# Reshaping a minibinder for 5-hydroxyisourate hydrolase

The target, bacterial 5-hydroxyisourate hydrolase: MATATSVSTHILDTSLGRPAPGVPVELSVRPAGGADWAAHAASRTDPDGRCKDLPALPEGTTHVRLRFETESRGPFFPEVTVVFAVEPGEHYHVPLLLTPFGYSVYRGS

The starting binder: SEEERVERILRRVAEVVERYDDDPEEVIREVEELARELEGVYFVMVFAFNGKTLLIFTFKDNELYVEEIEQ

This is the structural model for those sequences.
Amino acid sequence: MATATSVSTHILDTSLGRPAPGVPVELSVRPAGGADWAAHAASRTDPDGRCKDLPALPEGTTHVRLRFETESRGPFFPEVTVVFAVEPGEHYHVPLLLTPFGYSVYRGS
Amino acid sequence: SEEERVERILRRVAEVVERYDDDPEEVIREVEELARELEGVYFVMVFAFNGKTLLIFTFKDNELYVEEIEQ
């Protein structure tokens, strides 16, 4: 395999128009078929609100779980968990946008 | 940048959604129009009202899906 599958994220606090630094992010992986989640990385967002240093996913990974610990940014959503399917050799940039009573997740490029 | 463009449009959606309880069908129509500016973008938005209602928008394959959950 010449190209590994990878994930990055960016957290923004849109009510402040600013990045959200220091947010803990956990990355877990699994193959298809209902296997248990395996912890793969734990990180925190940098001063620009980004996690760019997440290690590449193991071969055979078909699903990814990002868990964001968002309690410090708003009490109603103390965490946000996003699970998505991945294809080999692709990069998945998945930002999280926070507002006081809502959040948005999208796949970027 | 593309991130800034998506963020701006999704923030506009959040502003429109504040009026959901007043006129749900109009809000959904306005959100559909804004979502068309994000063709090719897959997004999910979650909003909580009055601690009792969750409103979930999913935009996938250029189609908007709306789910309302009450406790």
């Amino acid at each position: 395999m010449a190209t590994a599958t990878s994930v990055s994220t960016h957290i923004l606090d849109t009510s402040l128009g600013r990045p959200a630094p220091g947010v803990p992010v956990e990355l877990s992986v699994r193959p298809a078929g209902g296997a248990d989640w395996a912890a793969h990385a734990a990180s925190r967002t940098d001063p620009d609100g980004r996690c760019k240093d997440l290690p590449a996913l193991p071969e055979g990974t078909t699903h990814v779980r990002l868990r964001f610990e968002t309690e410090s940014r708003g009490p109603f959503f103390p965490e946000v968990t996003v699970v998505f399917a991945v294809e080999p050799g692709e990069h998945y940039h998945v930002p999280l946008l926070l507002t006081p009573f809502g959040y948005s997740v999208y796949r970027g490029s | 940048s593309e991130e800034e463009r998506v963020e701006r449009i999704l923030r506009r959606v959040a502003e429109v959604v504040e009026r959901y309880d007043d006129d749900p069908e109009e809000v959904i129509r306005e959100v559909e129009e804004l979502a068309r500016e994000l063709e090719g973008v897959y997004f999910v938005m979650v909003f909580a009202f009055n601690g009792k209602t969750l409103l979930i928008f999913t935009f996938k394959d250029n189609e908007l899906y709306v789910e309302e959950i009450e406790q």

The binder's first strand pairs with the target's backbone from Phe101 to Val105, near target Phe76 and Phe77. Its first helix lies across target His10, Leu12 and Leu97, and both elements meet target Tyr106. All structures and binding effects here come from computation, not experiment.

Each design makes substitutions in the best binder so far, the incumbent, and they carry forward only if it ranks higher.

## Leu10 to Asn and Val41 to Asn

Binder Leu10 grazes target Ser104 and Tyr106, while Val41 rests against that tyrosine. What happens if both become asparagine?

The design ranks lower, and the model cannot place it confidently. Polar amides may suit the aromatic ring poorly, though neither substitution can be blamed separately.

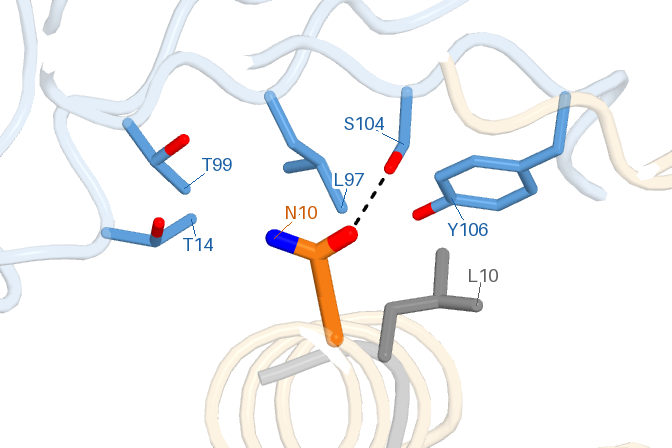
Leu10 to Asn, with the old side chain gray, the new one orange, and target residues including Leu97 and Tyr106 blue. Each close-up shows one of several predicted models, with close polar atoms joined by dashes; the description keeps to bonds found in a majority of the models.

## Phe43 to Tyr

Binder Phe43 leans on target Tyr106. What does adding a hydroxyl do?

Predicted affinity falls. The ring contact persists, and binder Arg11 now reaches target Thr14. These contacts do not explain the drop; perhaps the hydroxyl sheds water without finding a partner.

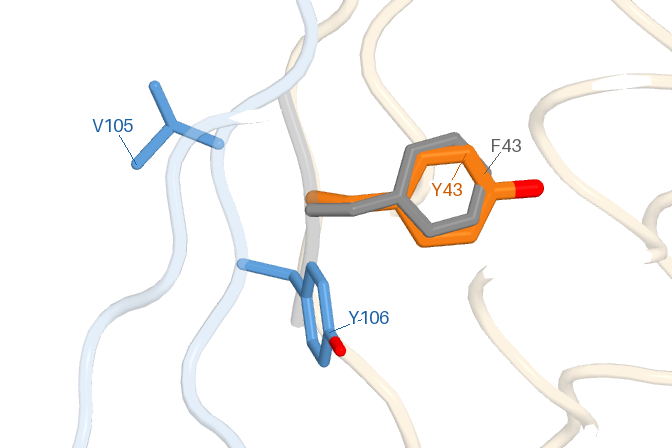
Phe43 to Tyr beside target Val105 and Tyr106.

## Val6 to Ile and Tyr42 to Asp

Binder Val6 touches target Tyr106, and Tyr42 shares a backbone hydrogen bond with target Arg107. How do a larger branch and an acidic loop residue fare?

Together they are predicted to be helpful, and both enter the incumbent. Ile6 keeps the tyrosine contact, Asp42 loses the backbone bond, and binder Arg11 meets target Thr14. Isoleucine may cover the ring better, but either substitution could be responsible.

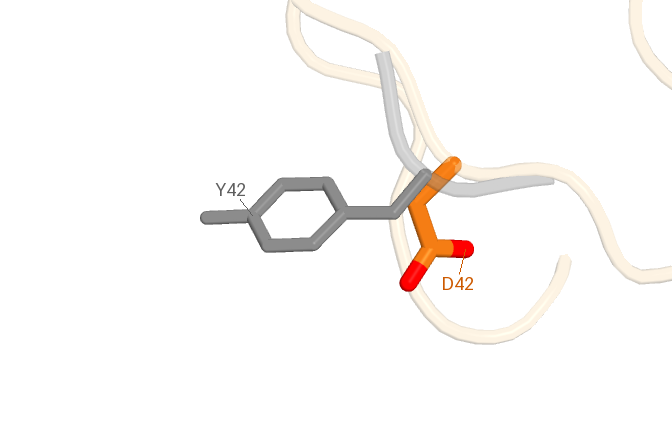
Tyr42 to Asp, with no target residue near enough to draw.

## Phe47 to Val

Binder Phe47 only brushes target Thr99, Phe101 and Gly102. Does its size matter?

The substitution is predicted to impair binding. Val47 no longer reaches target Thr99, which binder Ala14 now contacts. The ring may support the binder's own fold, since its interface contacts explain little.

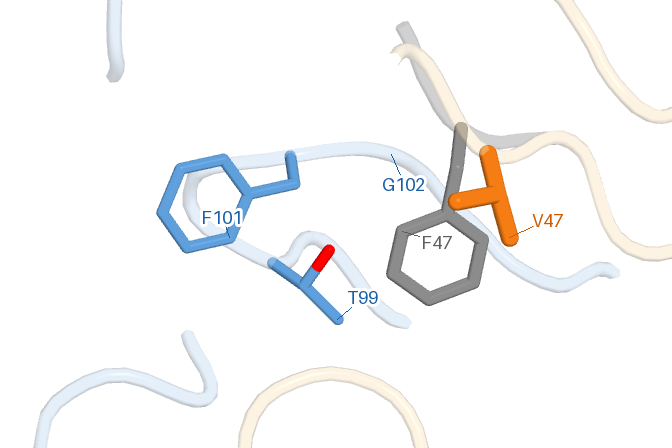
Phe47 to Val near target Thr99, Phe101 and Gly102.

## Val46 to Gly

Binder Val46 nestles against target Phe77 and Tyr103, pairing with the latter's backbone. What if its side chain goes?

The design is far less likely to bind, by the model, and has no reliable placement. Glycine probably both removes nonpolar contact and loosens the strand.

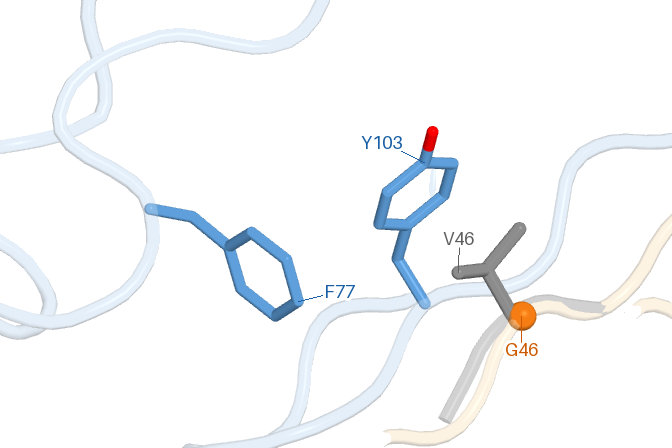
Val46 to Gly beside target Phe77 and Tyr103.

## Glu7 to Asn

Binder Glu7 lies against target Leu12 and Leu97. How does a shorter, neutral side chain compare?

Predicted affinity rises, and Asn7 joins the incumbent. It retains contact with target Leu97 and hydrogen-bonds to target Tyr106. The gain plausibly reflects that bond and the removal of a charge from nonpolar surroundings.

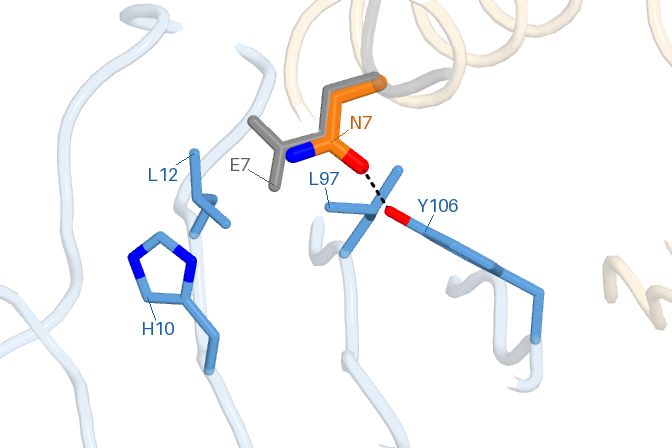
Glu7 to Asn among target His10, Leu12, Leu97 and Tyr106.

## Val41 to Thr and Phe43 to Met

Binder Val41 and Phe43 both touch target Tyr106. What follows when one gains a hydroxyl and the other becomes a flexible chain?

The design ranks far lower. Both still meet the tyrosine, and Met43 adds target Ser104. However, binder Asn7 trades target Leu97 and Tyr106 for Thr14, and binder Glu3 loses its salt bridge to target Arg50, suggesting that the helix shifts.

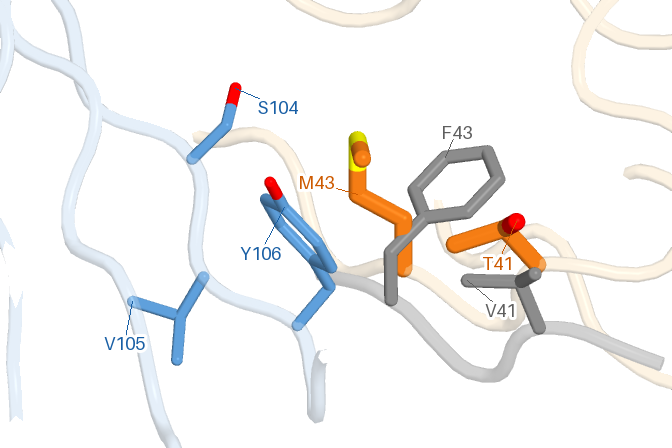
Val41 to Thr and Phe43 to Met near target Ser104, Val105 and Tyr106.

## Phe43 to Met

What does methionine do alone, in place of the binder ring beside target Tyr106?

It is predicted to be harmful, although the contact survives. A flat ring probably fits the tyrosine better. The loss is smaller than the pair's, implying that Thr41 adds to the cost there.

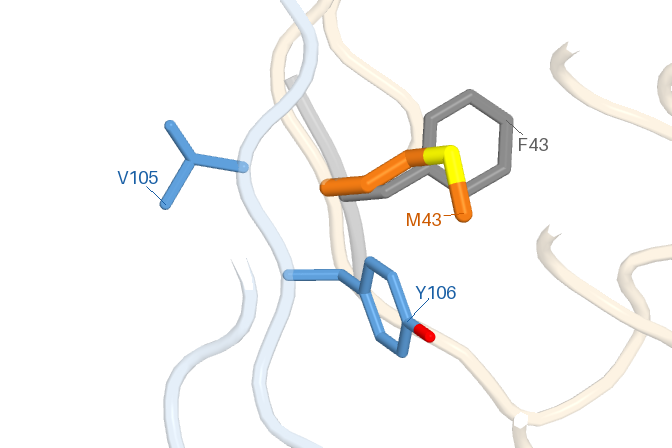
Phe43 to Met beside target Val105 and Tyr106.

## Val46 to Ala and Ala48 to Asn

Binder Val46 contacts target Phe77 and Tyr103; Ala48 touches target Phe76 and pairs with Phe101. Can one shrink while the other grows?

Predicted affinity falls sharply. Both backbone bonds remain, but Ala46 loses target Phe77, Asn48 meets that ring instead of Phe76, and binder Phe43 leaves target Tyr106. The pair probably covers this aromatic patch poorly.

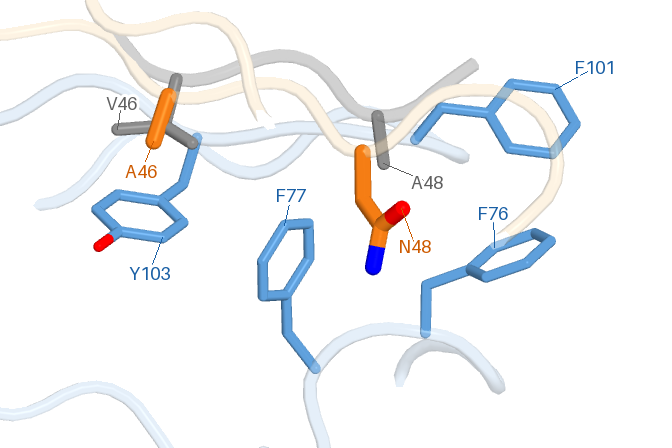
Val46 to Ala and Ala48 to Asn among target Phe76, Phe77, Phe101 and Tyr103.

## Val46 to Ile

Suppose binder Val46 instead gains a carbon beside target Phe77 and Tyr103. Which way does the prediction move?

The design ranks lower. Ile46 holds on to target Tyr103 but loses Phe77. With glycine also disfavored, the position seems to call for valine's particular size and shape.

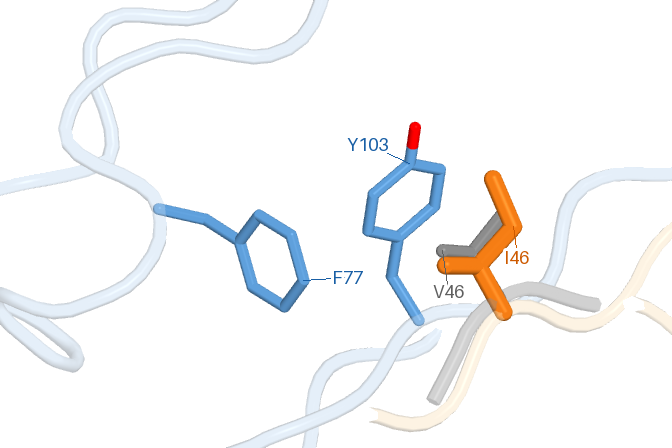
Val46 to Ile beside target Phe77 and Tyr103.

## Leu10 to Val

In the incumbent, Leu10 sits against target Leu97 and Tyr106. Will a shorter hydrophobic residue serve?

This is predicted to impair binding greatly. Val10 keeps target Leu97 but exchanges Tyr106 for Ser104. Binder Glu2 gains a hydrogen bond to target Ser109, and binder Ala14 meets target Thr99. Valine's shorter reach and weaker preference for helices may outweigh those additions.

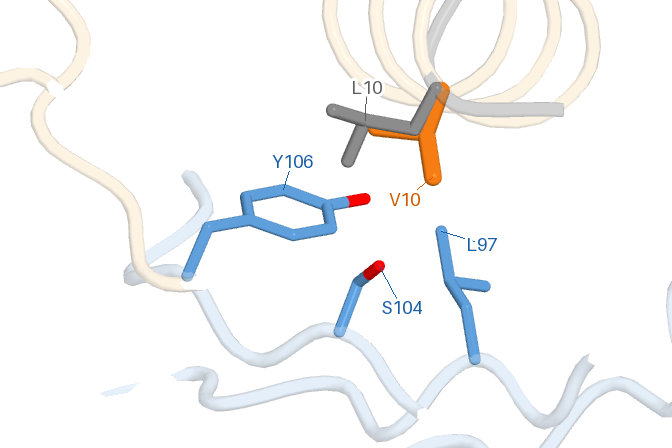
Leu10 to Val among target Leu97, Ser104 and Tyr106.

## Glu3 to Thr and Ala48 to Ile

Binder Glu3 hydrogen-bonds to target His10 and His93 and forms the Arg50 salt bridge, while binder Ala48 touches target Phe76. What comes of branched residues at both positions?

The design ranks much lower. Thr3 loses the polar network, while Ile48 keeps target Phe76 and adds packing against Phe101; binder Asn7 gains target Leu12. The lost network is a likely cause, but crowding by isoleucine is also possible.

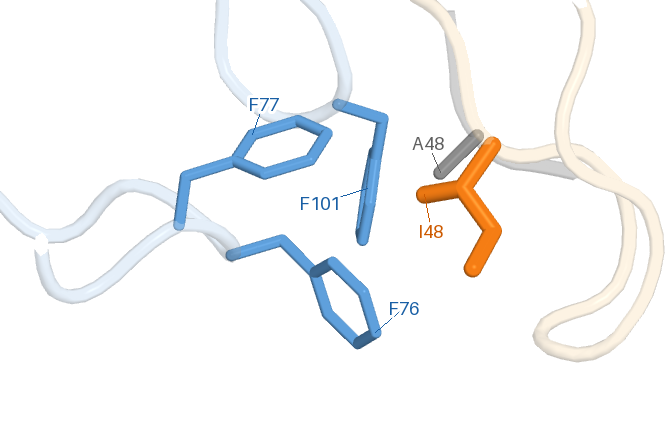
Ala48 to Ile among target Phe76, Phe77 and Phe101.

## Ile6 to Trp and Asp42 to Tyr

Binder Ile6 meets target Tyr106, and Asp42 skims target Val105 to Arg107. What if both become aromatic?

Binding becomes far less likely, by the model, with no dependable arrangement of the complex. Since the starting binder accommodates Tyr42, tryptophan's bulk is a suspect, though it is not tested alone.

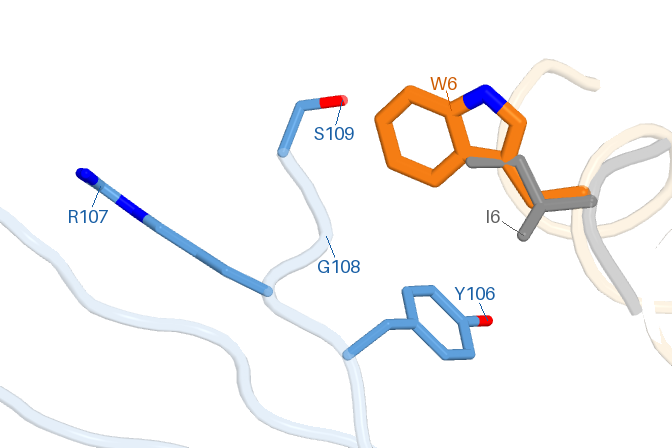
Ile6 to Trp near target Tyr106 through Ser109.

## Arg11 to Tyr

Binder Arg11 touches target Thr14 and hydrogen-bonds to its backbone. How does an aromatic residue do here?

It is predicted to improve binding, and the incumbent takes it on. Tyr11 hydrogen-bonds to the target backbone at Leu12, Thr14 and Leu98, and settles against Thr14, Ser15, Gly17, Leu97 and Thr99. Its rigid ring appears to fill a niche between loop and strand while positioning the hydroxyl.

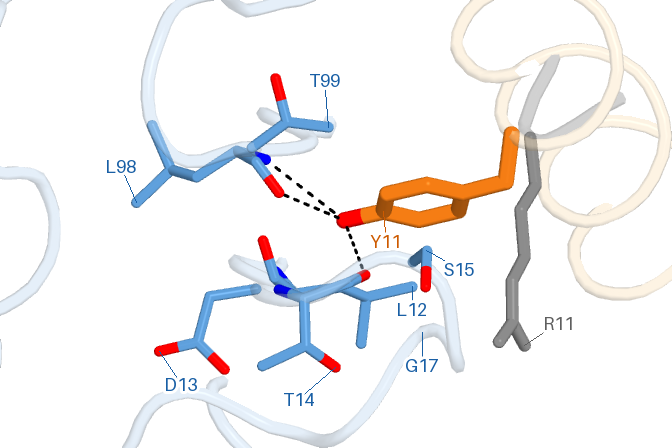
Arg11 to Tyr among target residues including Leu12, Thr14, Leu98 and Thr99.

## Tyr11 to Arg and Val41 to Thr

Binder Tyr11 occupies that niche, and Val41 adjoins target Tyr106. What happens when arginine returns alongside threonine?

Predicted affinity falls steeply. Arg11 keeps only target Thr14, and Thr41 still touches target Tyr106. Binder Ala48 loses a contact with target Phe77 that the incumbent has. Emptying the niche probably contributes, but the effects are entangled.

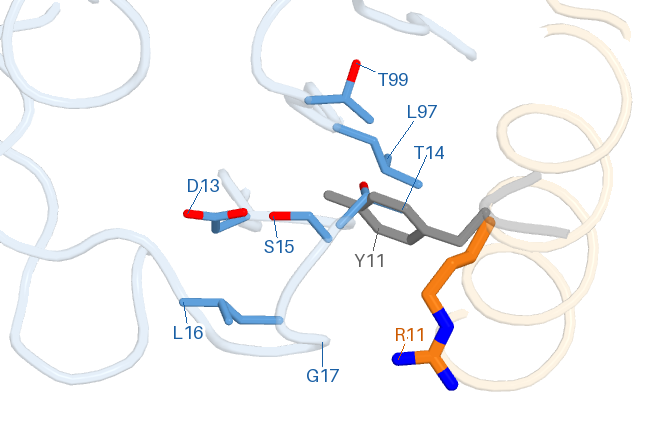
Tyr11 to Arg near target Asp13 through Gly17, Leu97 and Thr99.

## Met45 to Asp

Binder Met45 lies over target Ser104. Does a carboxylate suit that polar neighbor?

It is predicted to be very harmful. The backbone bonds to target Val105 and Tyr103 pass from binder Val44 and Val46 to Asp45 and Phe47, and binder Val44 replaces Val41 against target Tyr106. The pairing slips by one residue, perhaps because aspartate is a poor strand former and costly to bury.

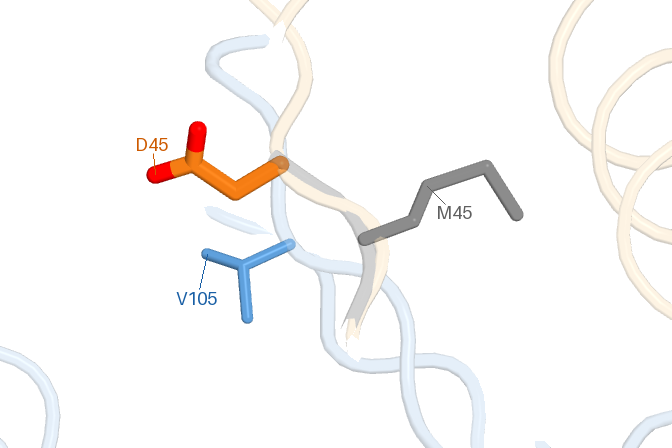
Met45 to Asp beside target Val105, with the old binder overlaid on the new pose.

## Val41 to Thr

Binder Val41 rests on target Tyr106. What does the similarly shaped threonine do by itself?

The design ranks lower. The tyrosine contact stays, while binder Ala48 loses target Phe77. A methyl seems to suit this spot better than a hydroxyl.

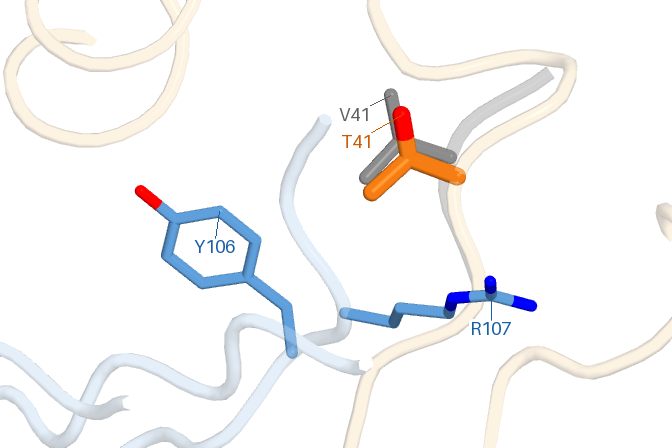
Val41 to Thr beside target Tyr106 and Arg107.

## Phe43 to Met, with Tyr11 present

With Tyr11 in the binder, can methionine replace Phe43 against target Tyr106?

The design ranks far lower. Met43 keeps the contact, but binder Tyr11 loses target Gly17 and its bond to Leu98. Binder Glu3 gives up its salt bridge while gaining packing against target His10 and Pro95, and binder Ala14 meets target Thr99. The phenyl ring may therefore help position the helix.

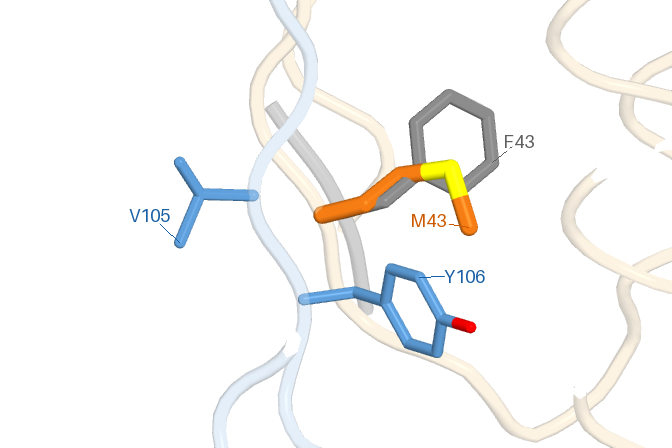
Phe43 to Met next to target Val105 and Tyr106.

## What this target wants

The best design carries Val6 to Ile, Glu7 to Asn, Arg11 to Tyr and Tyr42 to Asp. It ranks far above the start, with a confidently predicted interface.

Its sequence: SEEERINRILYRVAEVVERYDDDPEEVIREVEELARELEGVDFVMVFAFNGKTLLIFTFKDNELYVEEIEQ

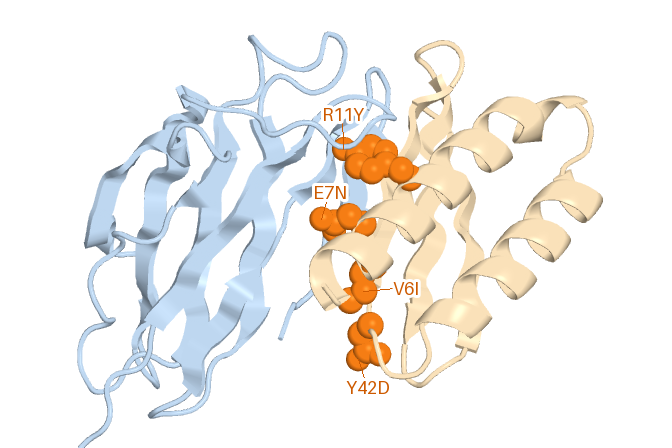
The final complex, with the target pale blue, the binder pale orange and the changed side chains as orange spheres.

The predictions favor a nonpolar collar of binder Ile6, Leu10, Val41 and Phe43 around target Tyr106, with neutral Asn7 supplying a hydrogen bond. The support for Ile6 is shared with Asp42, which arrives with it. Along the helix, they favor Tyr11 in the niche by target Thr14, and probably acidic Glu3 facing target His10, His93 and Arg50.

On the binder strand, they favor backbone pairing through Val44, Val46 and Ala48, with Met45 and Phe47 retained. They argue against aspartate at 45, resizing Val46, shortening Leu10, polarity at 41, and tyrosine or methionine at 43. Tryptophan at 6 and larger residues at 48 also look risky, although those are tested only in pairs.